Researcher: What surface of the target does the binder cover?

Modeller: A patch of helices and loops on a PTS system enzyme IIA component from Chlamydiota, where nonpolar side chains lie among polar and positively charged ones. The binder is a helical miniprotein of 93 residues.

Researcher: Here is the target: MKKIYNYIKEELIGFFDPKSRDEAIADMVEMAHAQFFLQDQEQFLKAIFEREKIVSTGIGLGVAIPHAKLTHVDDFFIVIGCLKNGVEWNAMDGQPVRIVFLIGGPDDKQTEYLQILSGLTVAIKDDARRKKILNAQSRAEIMDVFKNL

And the starting design: MDIIEFFRLLLEYIKEAKRNPSEPSLRLLQIIKIFAFEFLDYLENNPDGDDEDEDEEEDELEDELEELIEEYLELYEDEEVRRLRRRLRRRRR

Backbone model:
């Protein structure tokens, strides 16, 4: 669990007001590109959209974990999006999404990829942690949530 | 968390829902679907250079994945999960 904090960077935490799932994903991919965590924004966006079509990544309680693997990327990165208004994500519990963890990384480190996904899933099951994220007014407050795991 | 440990955690959750037939969390169902896909994708796209230790770990993961899918389908009708089961069965043949 302490490993998940190592993947979280303050410059990849954003507060967004997208009108749709696709816009939310696009906003967050643009942030990762602008912060130099990926070179091919269009490739990553396409990969995430294709993944979402298979099984929605809306895991419930207002959380989604859109993710895709990339060629020519050496390290995993996580973009954390706090959405001002709930966005429909086709989650099975019917709740619109307010917290997004968008994950990208290399396509040849699949064990680490699964460990990141599972670690996030376990971390966000805590109701108090989700409330702290929803109430956060700064990137530093979001960092503190994961630092104190 | 080790991948096998996490997988077994998911399996324990669904087995507990079966033993105590209160409605399981819808979040658990979505998580199971996501990880069943990711585990199957891992198996399909992780061809190795014939490392015997990796082959045993992959066999264990395949067994756990098959059990997870079957336990899910005993509780819920779900075409997405049936498609995953078909992919897994084709791989194991």
């Amino acid at each position: 669990m302490k490993k998940i904090y190592n993947y979280i960077k303050e410059e990849l935490i954003g507060f967004f007001d997208p009108k749709s799932r696709d816009e939310a994903i696009a906003d967050m991919v643009e942030m990762a590109h602008a912060q130099f965590f990926l070179q091919d924004q269009e490739q990553f966006l396409k990969a995430i959209f294709e993944r979402e079509k298979i099984v929605s990544t809306g895991i419930g309680l207002g959380v989604a974990i859109p993710h895709a693997k990339l060629t020519h990327v050496d390290d995993f990165f996580i973009v954390i999006g706090c959405l001002k208004n709930g966005v429909e994500w086709n989650a099975m519990d019917g709740q619109p999404v307010r917290i997004v963890f968008l994950i990208g990384g290399p396509d040849d480190k699949q064990t680490e990829y699964l460990q990141i996904l599972s670690g996030l899933t376990v971390a966000i099951k805590d109701d108090a942690r989700r409330k702290k994220i929803l109430n956060a007014q700064s990137r530093a407050e979001i960092m503190d949530v994961f630092k104190n795991l | 968390m080790d991948i096998i440990e996490f997988f077994r955690l998911l399996l324990e959750y669904i087995k507990e829902a079966k033993r105590n037939p209160s409605e399981p969390s819808l979040r658990l169902l979505q998580i199971i679907k996501i990880f069943a896909f990711e585990f199957l994708d891992y198996l399909e796209n992780n061809p190795d250079g014939d490392d015997e230790d990796e082959d045993e770990e992959e066999d264990e993961l395949e067994d756990e994945l098959e059990e997870l899918i079957e336990e899910y389908l005993e509780l819920y009708e779900d075409e997405e999960v049936r498609r995953l089961r078909r992919r897994l069965r084709r791989r194991r043949r």

Modeller: However plausible they look, all the structures and binding effects here are computed, not measured. Each new design is compared with the working design, the best so far, and every swap is in the binder.

Researcher: What happens with Phe37Ile, in the second helix?

Modeller: It is predicted to diminish binding sharply. Phe37 lies against target Arg51 and Ile54, and with isoleucine no reliable complex emerges. A flat ring may cover those side chains in a way a shorter, branched group cannot.

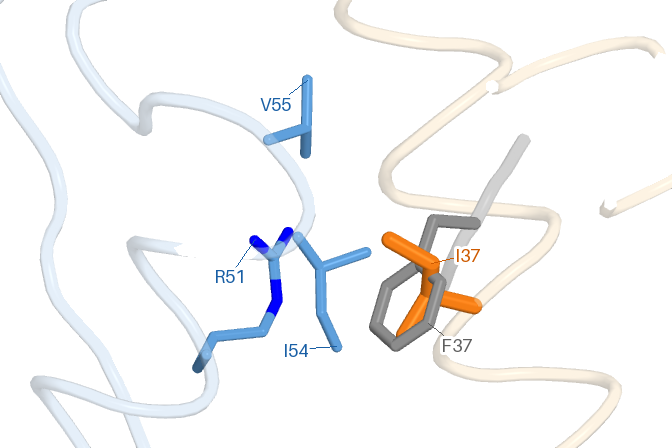
Phe37Ile beside target Arg51, Ile54 and Val55, with the old side chain gray, the new one orange and the target's residues blue. Each close-up shows one of several predicted models, with close polar atoms joined by dashes; the text counts only contacts that most of the models share.

Researcher: And Lys33Ala, a turn earlier?

Modeller: Predicted binding falls steeply, and the binder's placement becomes uncertain. Lys33 rests on target Val55. Lysine has a long hydrocarbon stem beneath its charge, and alanine is probably too short to replace it.

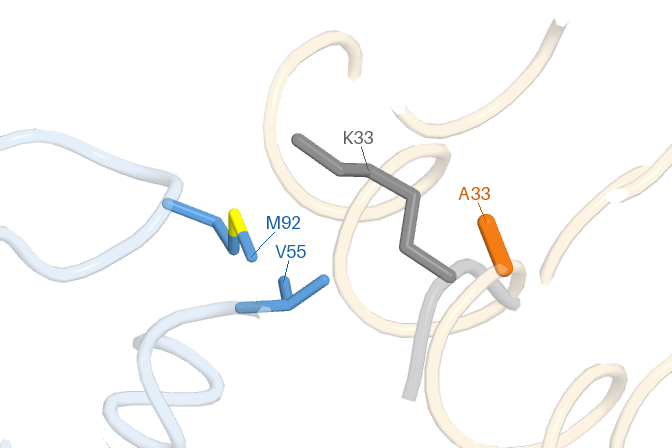
Lys33Ala with target Val55 and Met92.

Researcher: What about Ile34Tyr?

Modeller: That is predicted to diminish binding greatly. Ile34 nestles against Thr57 and Ile59 in a target loop. The tyrosine design has no dependable bound structure, but a plausible reading is that the large ring lacks room there.

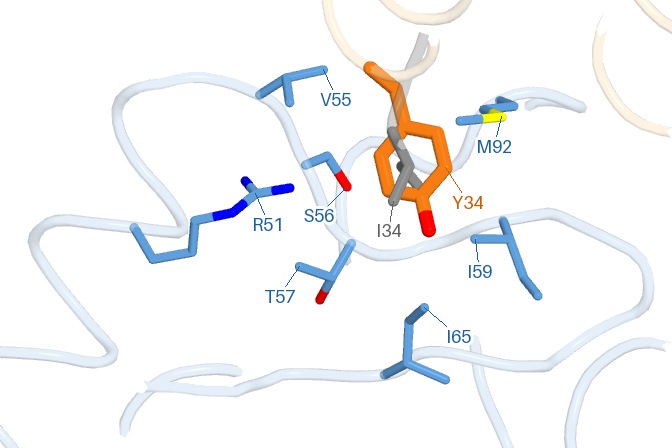
Ile34Tyr among target Arg51, Thr57, Ile59 and Ile65.

Researcher: How does Glu38Val fare?

Modeller: A large loss of binding is predicted. Glu38 forms a salt bridge with target Arg51, hydrogen-bonds to His67, and touches both that histidine and Leu117. Valine can supply neither polar interaction, which may be why the design finds no convincing fit.

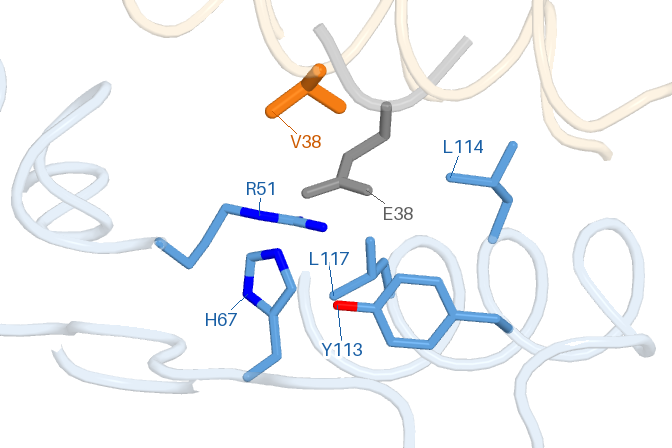
Glu38Val near target Arg51, His67 and Leu117.

Researcher: And Tyr42His, further along that helix?

Modeller: It is predicted to diminish binding, though less drastically. Tyr42 lies against target Gln110 and Leu114 and hydrogen-bonds to Thr111. Histidine keeps only the Gln110 contact, and binder Glu38 also slips off target Leu117. The smaller, more polar ring seems to cover this helix less well.

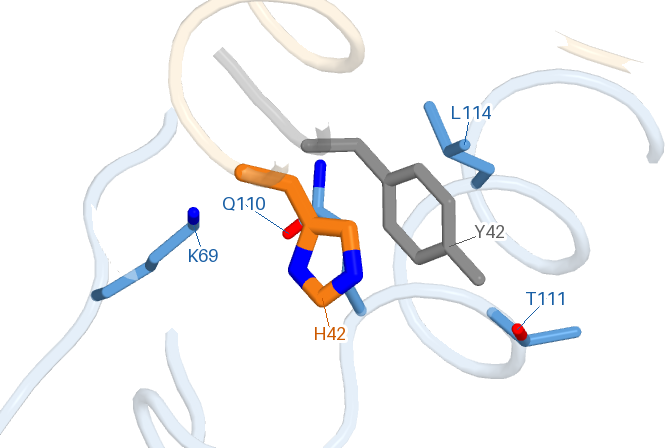
Tyr42His with target Gln110, Thr111 and Leu114.

Researcher: What if Met1Trp, Leu29Trp, Gln30Leu and Phe39Met come together?

Modeller: The set is predicted to diminish binding severely, leaving no clear docking position. Beforehand, Met1 only grazes target Gln115 and Val122, Leu29 touches target Met92, and Phe39 touches target Leu114. Gln30 sits against target Ile59 and Met92 and hydrogen-bonds to the Ser56 backbone. Leucine cannot make that bond, but no single swap can be blamed.

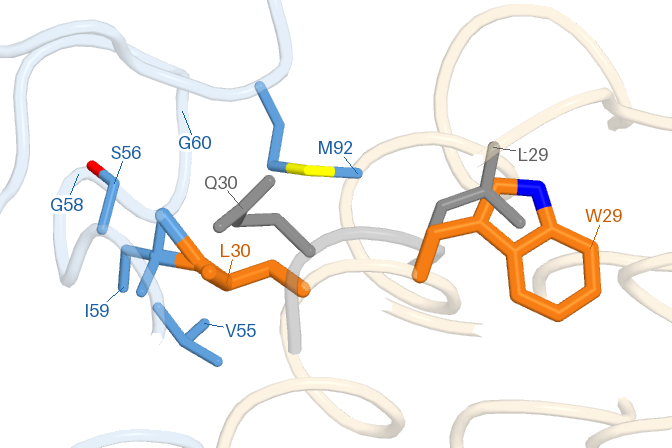
Gln30Leu and Leu29Trp near target Ser56, Ile59 and Met92.

Researcher: What does Phe35Gly do?

Modeller: Binding drops heavily in the prediction, with no trustworthy complex. Phe35 covers target Leu117 and Ser118. Glycine removes that cover and tends to loosen helices, and either effect could matter.

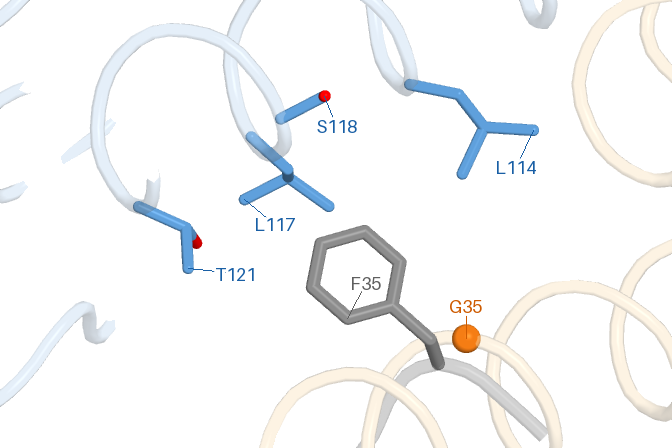
Phe35Gly facing target Leu114, Leu117, Ser118 and Thr121.

Researcher: And Leu68Ala, in the third helix?

Modeller: It is predicted to boost binding, so it enters the working design. Neither side chain makes steady contact with the target. Elsewhere, binder Met1, Phe6 and Leu9 gain contacts with target Gln115, Leu114 and Ser118, respectively, while binder Arg27, Ile31 and Glu38 lose their packing against target Gly60, Thr121 and His67. The helices may settle differently, but the contacts don't establish the cause.

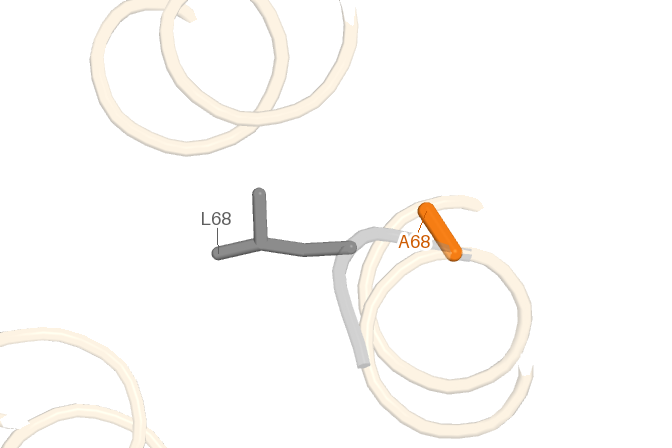
Leu68Ala, with no target residue close enough to be drawn.

Researcher: What comes of combining Asp2Gln, Leu29Met, Ile34Lys and Asp41Glu?

Modeller: Much weaker binding is predicted, and the arrangement is unresolved. In the working design, Asp2 brushes target Thr111 and Gln115, Leu29 meets target Met92, Ile34 meets target Thr57, and Asp41 forms a salt bridge with target Lys69. Lysine at 34 would bring a positive charge near target Arg51, and glutamate at 41 would alter the bridge's reach. Their effects can't be separated from the others.

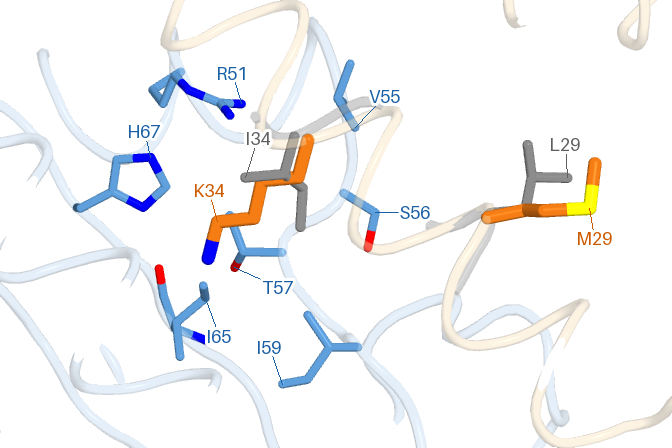
Ile34Lys and Leu29Met, laid onto the earlier design's pose, near target Arg51, Thr57 and Ile59.

Researcher: How about Leu29Phe alone?

Modeller: It leaves predicted binding about the same, and the working design keeps leucine. Both side chains rest on target Met92, so the ring apparently fits without adding much. Binder Ile31 regains target Thr121, while binder Met1 loses target Gln115.

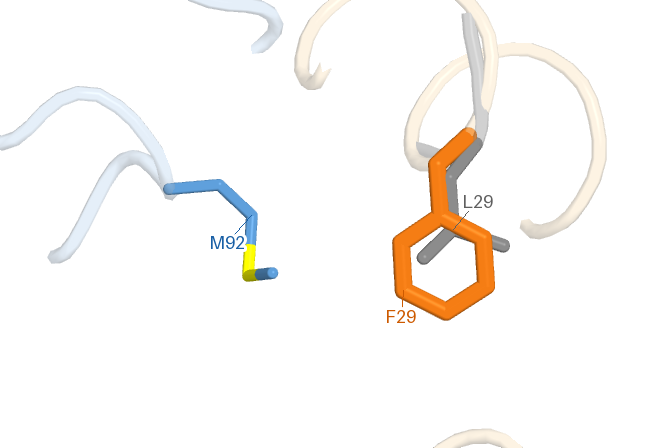
Leu29Phe beside target Met92.

Researcher: And Leu26Ile, Phe35Tyr, Tyr42Gln and Arg83Tyr together?

Modeller: They are predicted to diminish binding greatly, with no credible bound arrangement. Leu26 touches target Met92; Phe35 covers target Leu117, Ser118 and Thr121; and Tyr42 lies on target Gln110 and Leu114. Arg83, in the fourth helix, hydrogen-bonds to the target backbone at Lys53 and Ile54 and leans on Ile54. Losing those bonds, losing the ring at 42 or burying a hydroxyl at 35 could each contribute.

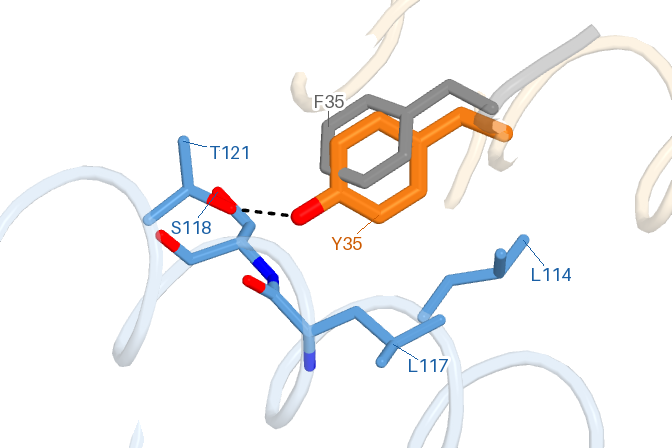
Phe35Tyr facing target Leu114, Leu117, Ser118 and Thr121.

Researcher: What about Glu38Met?

Modeller: The prediction is a steep decline in binding, without a settled complex. Methionine could in principle imitate the glutamate's packing on target Leu114 and Leu117, but not its salt bridge to Arg51. The hydrogen bond to target His67 would probably go too. Together with valine, this suggests that nonpolar contact is not enough here.

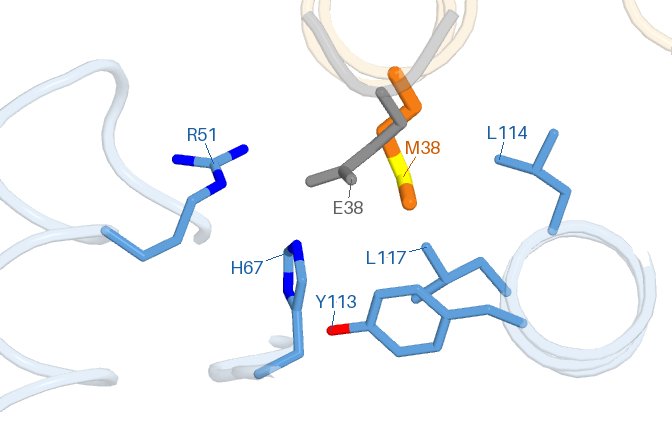
Glu38Met near target Arg51, His67, Leu114 and Leu117.

Researcher: And Phe6Trp, in the first helix?

Modeller: It is predicted to diminish binding sharply. Phe6 sits against target Leu114, and the tryptophan design cannot be placed with confidence. The double ring may be too bulky between the two helices.

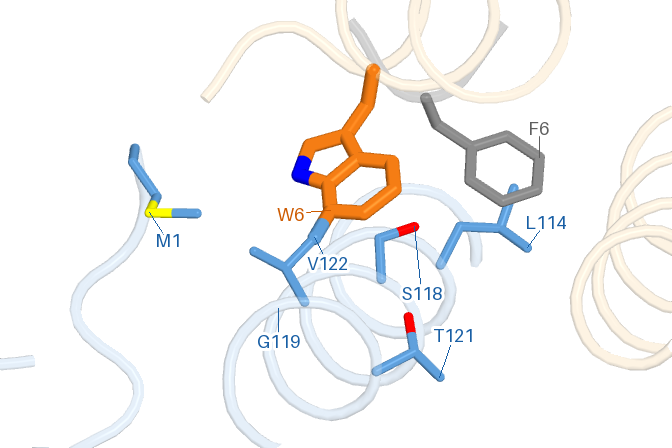
Phe6Trp near target Leu114, Ser118 and Val122.

Researcher: How does Phe35Leu turn out?

Modeller: This swap is predicted to boost binding and is carried forward. Leucine keeps the contacts with target Leu117, Ser118 and Thr121. Binder Leu9 now reaches target Val122, and binder Tyr13 touches and hydrogen-bonds to target Thr121, although binder Glu38 loses target Leu114. Perhaps leucine fills the space that glycine would leave empty, while letting the first helix sit closer than phenylalanine does.

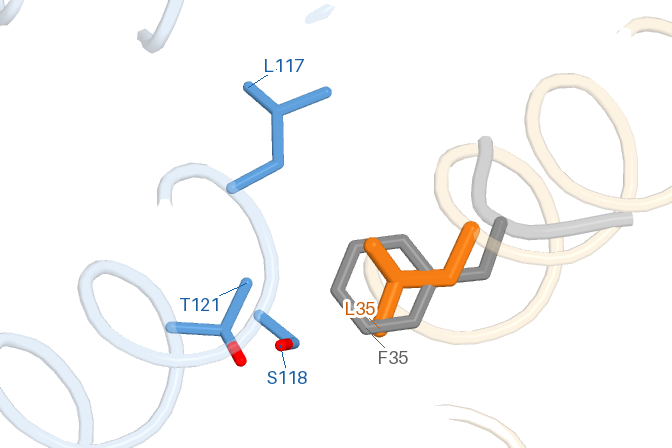
Phe35Leu against target Leu117, Ser118 and Thr121.

Researcher: What happens with Glu38Arg?

Modeller: Far weaker binding is expected, and no reliable fit appears. The glutamate pairs with target Arg51, hydrogen-bonds to His67 and touches Leu117. Arginine reverses the charge and would probably repel Arg51. All three replacements remove the carboxylate, which points to that group as the important feature.

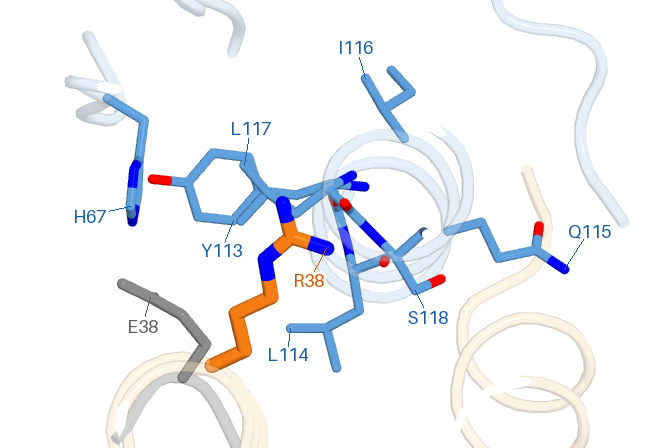
Glu38Arg, laid onto the earlier design's pose, near target His67, Tyr113, Leu114 and Leu117.

Researcher: And Glu80Arg, in the fourth helix?

Modeller: It is predicted to diminish binding. Glu80 rests on target Val55 and hydrogen-bonds to the Ser56 backbone, whereas arginine makes no steady contact. Binder Lys33 picks up Val55, but binder Arg83 loses its backbone bonds to target Lys53 and Ile54, and binder Leu29 leaves target Met92. The glutamate seems to help hold this helix against the target loop.

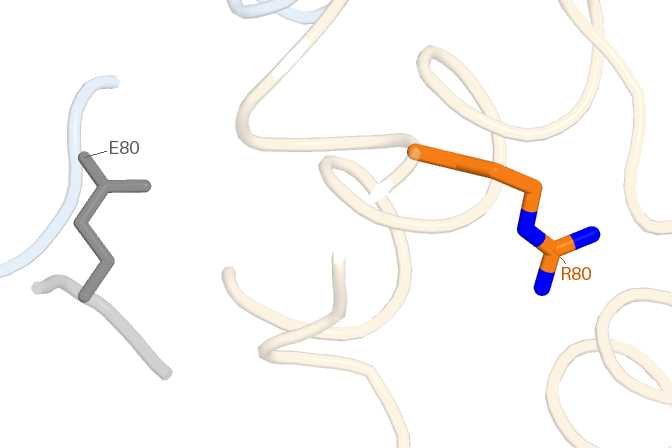
Glu80Arg, with the old binder laid onto the new pose and no target residue close enough to be drawn.

Researcher: What about Met1Gln, Leu9Val, Arg90Lys and Arg91Ile as a group?

Modeller: Together they are predicted to boost binding, and all four join the working design. Val9 keeps the leucine's contacts with target Ser118 and Val122. Binder positions 1, 90 and 91 have no steady target contact before or after. Binder Asp41 gains a hydrogen bond to target Gln110, which may help, but no individual swap can take the credit.

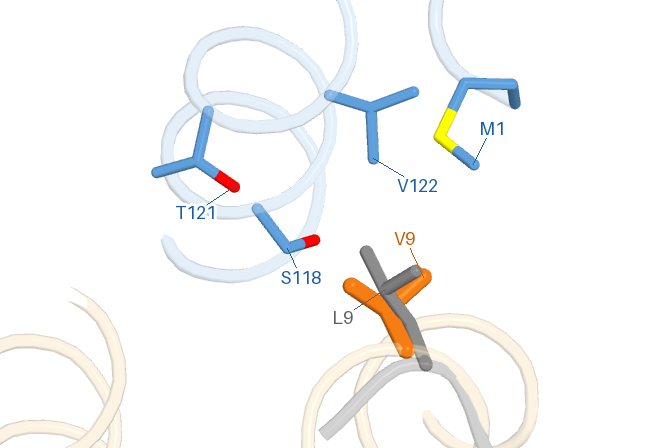
Leu9Val beside target Ser118, Thr121 and Val122.

Researcher: Which design is best overall?

Modeller: That one, carrying Met1Gln, Leu9Val, Phe35Leu, Leu68Ala, Arg90Lys and Arg91Ile. It is predicted to bind far better than the start, with a confidently modelled interface. Its sequence is: QDIIEFFRVLLEYIKEAKRNPSEPSLRLLQIIKILAFEFLDYLENNPDGDDEDEDEEEDELEDELEEAIEEYLELYEDEEVRRLRRRLRKIRR

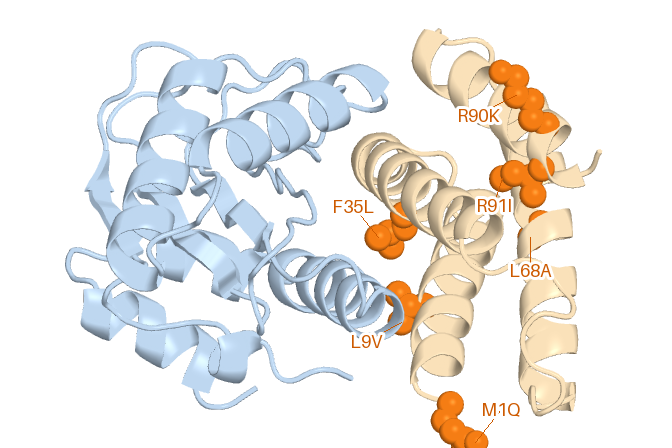
The whole final complex, with the target pale blue, the binder pale orange and the side chains that differ from the start as orange spheres.

Researcher: So what does this target want from a binder?

Modeller: The predictions favor a second helix that combines well-sized nonpolar side chains with precisely placed polar ones. Binder Glu38 supplies a negative charge beside target Arg51 and His67, and binder Phe37 lays a ring over target Arg51 and Ile54. Compact Ile34 suits the target loop around Thr57, Leu35 suits target Leu117, Ser118 and Thr121, and Tyr42 spans target Gln110 and Leu114.

The first helix adds Phe6, Val9 and Tyr13 along the target stretch from Leu114 to Lys125. Binder Gln30, Glu80 and Arg83 hydrogen-bond to the target backbone between Lys53 and Ser56, and binder Glu16, Arg27 and Asp41 form salt bridges with target Lys125, Asp127 and Lys69, respectively. Of these polar residues, only Glu80 is tested alone.

The predictions argue against removing the acid at binder position 38, reversing the charge at 80, putting larger rings at 6 or 34, or cutting back to alanine at 33, glycine at 35, isoleucine at 37 or histidine at 42. Position 29 accepts leucine or phenylalanine, and alanine at 68 is favored even though it lies outside the interface.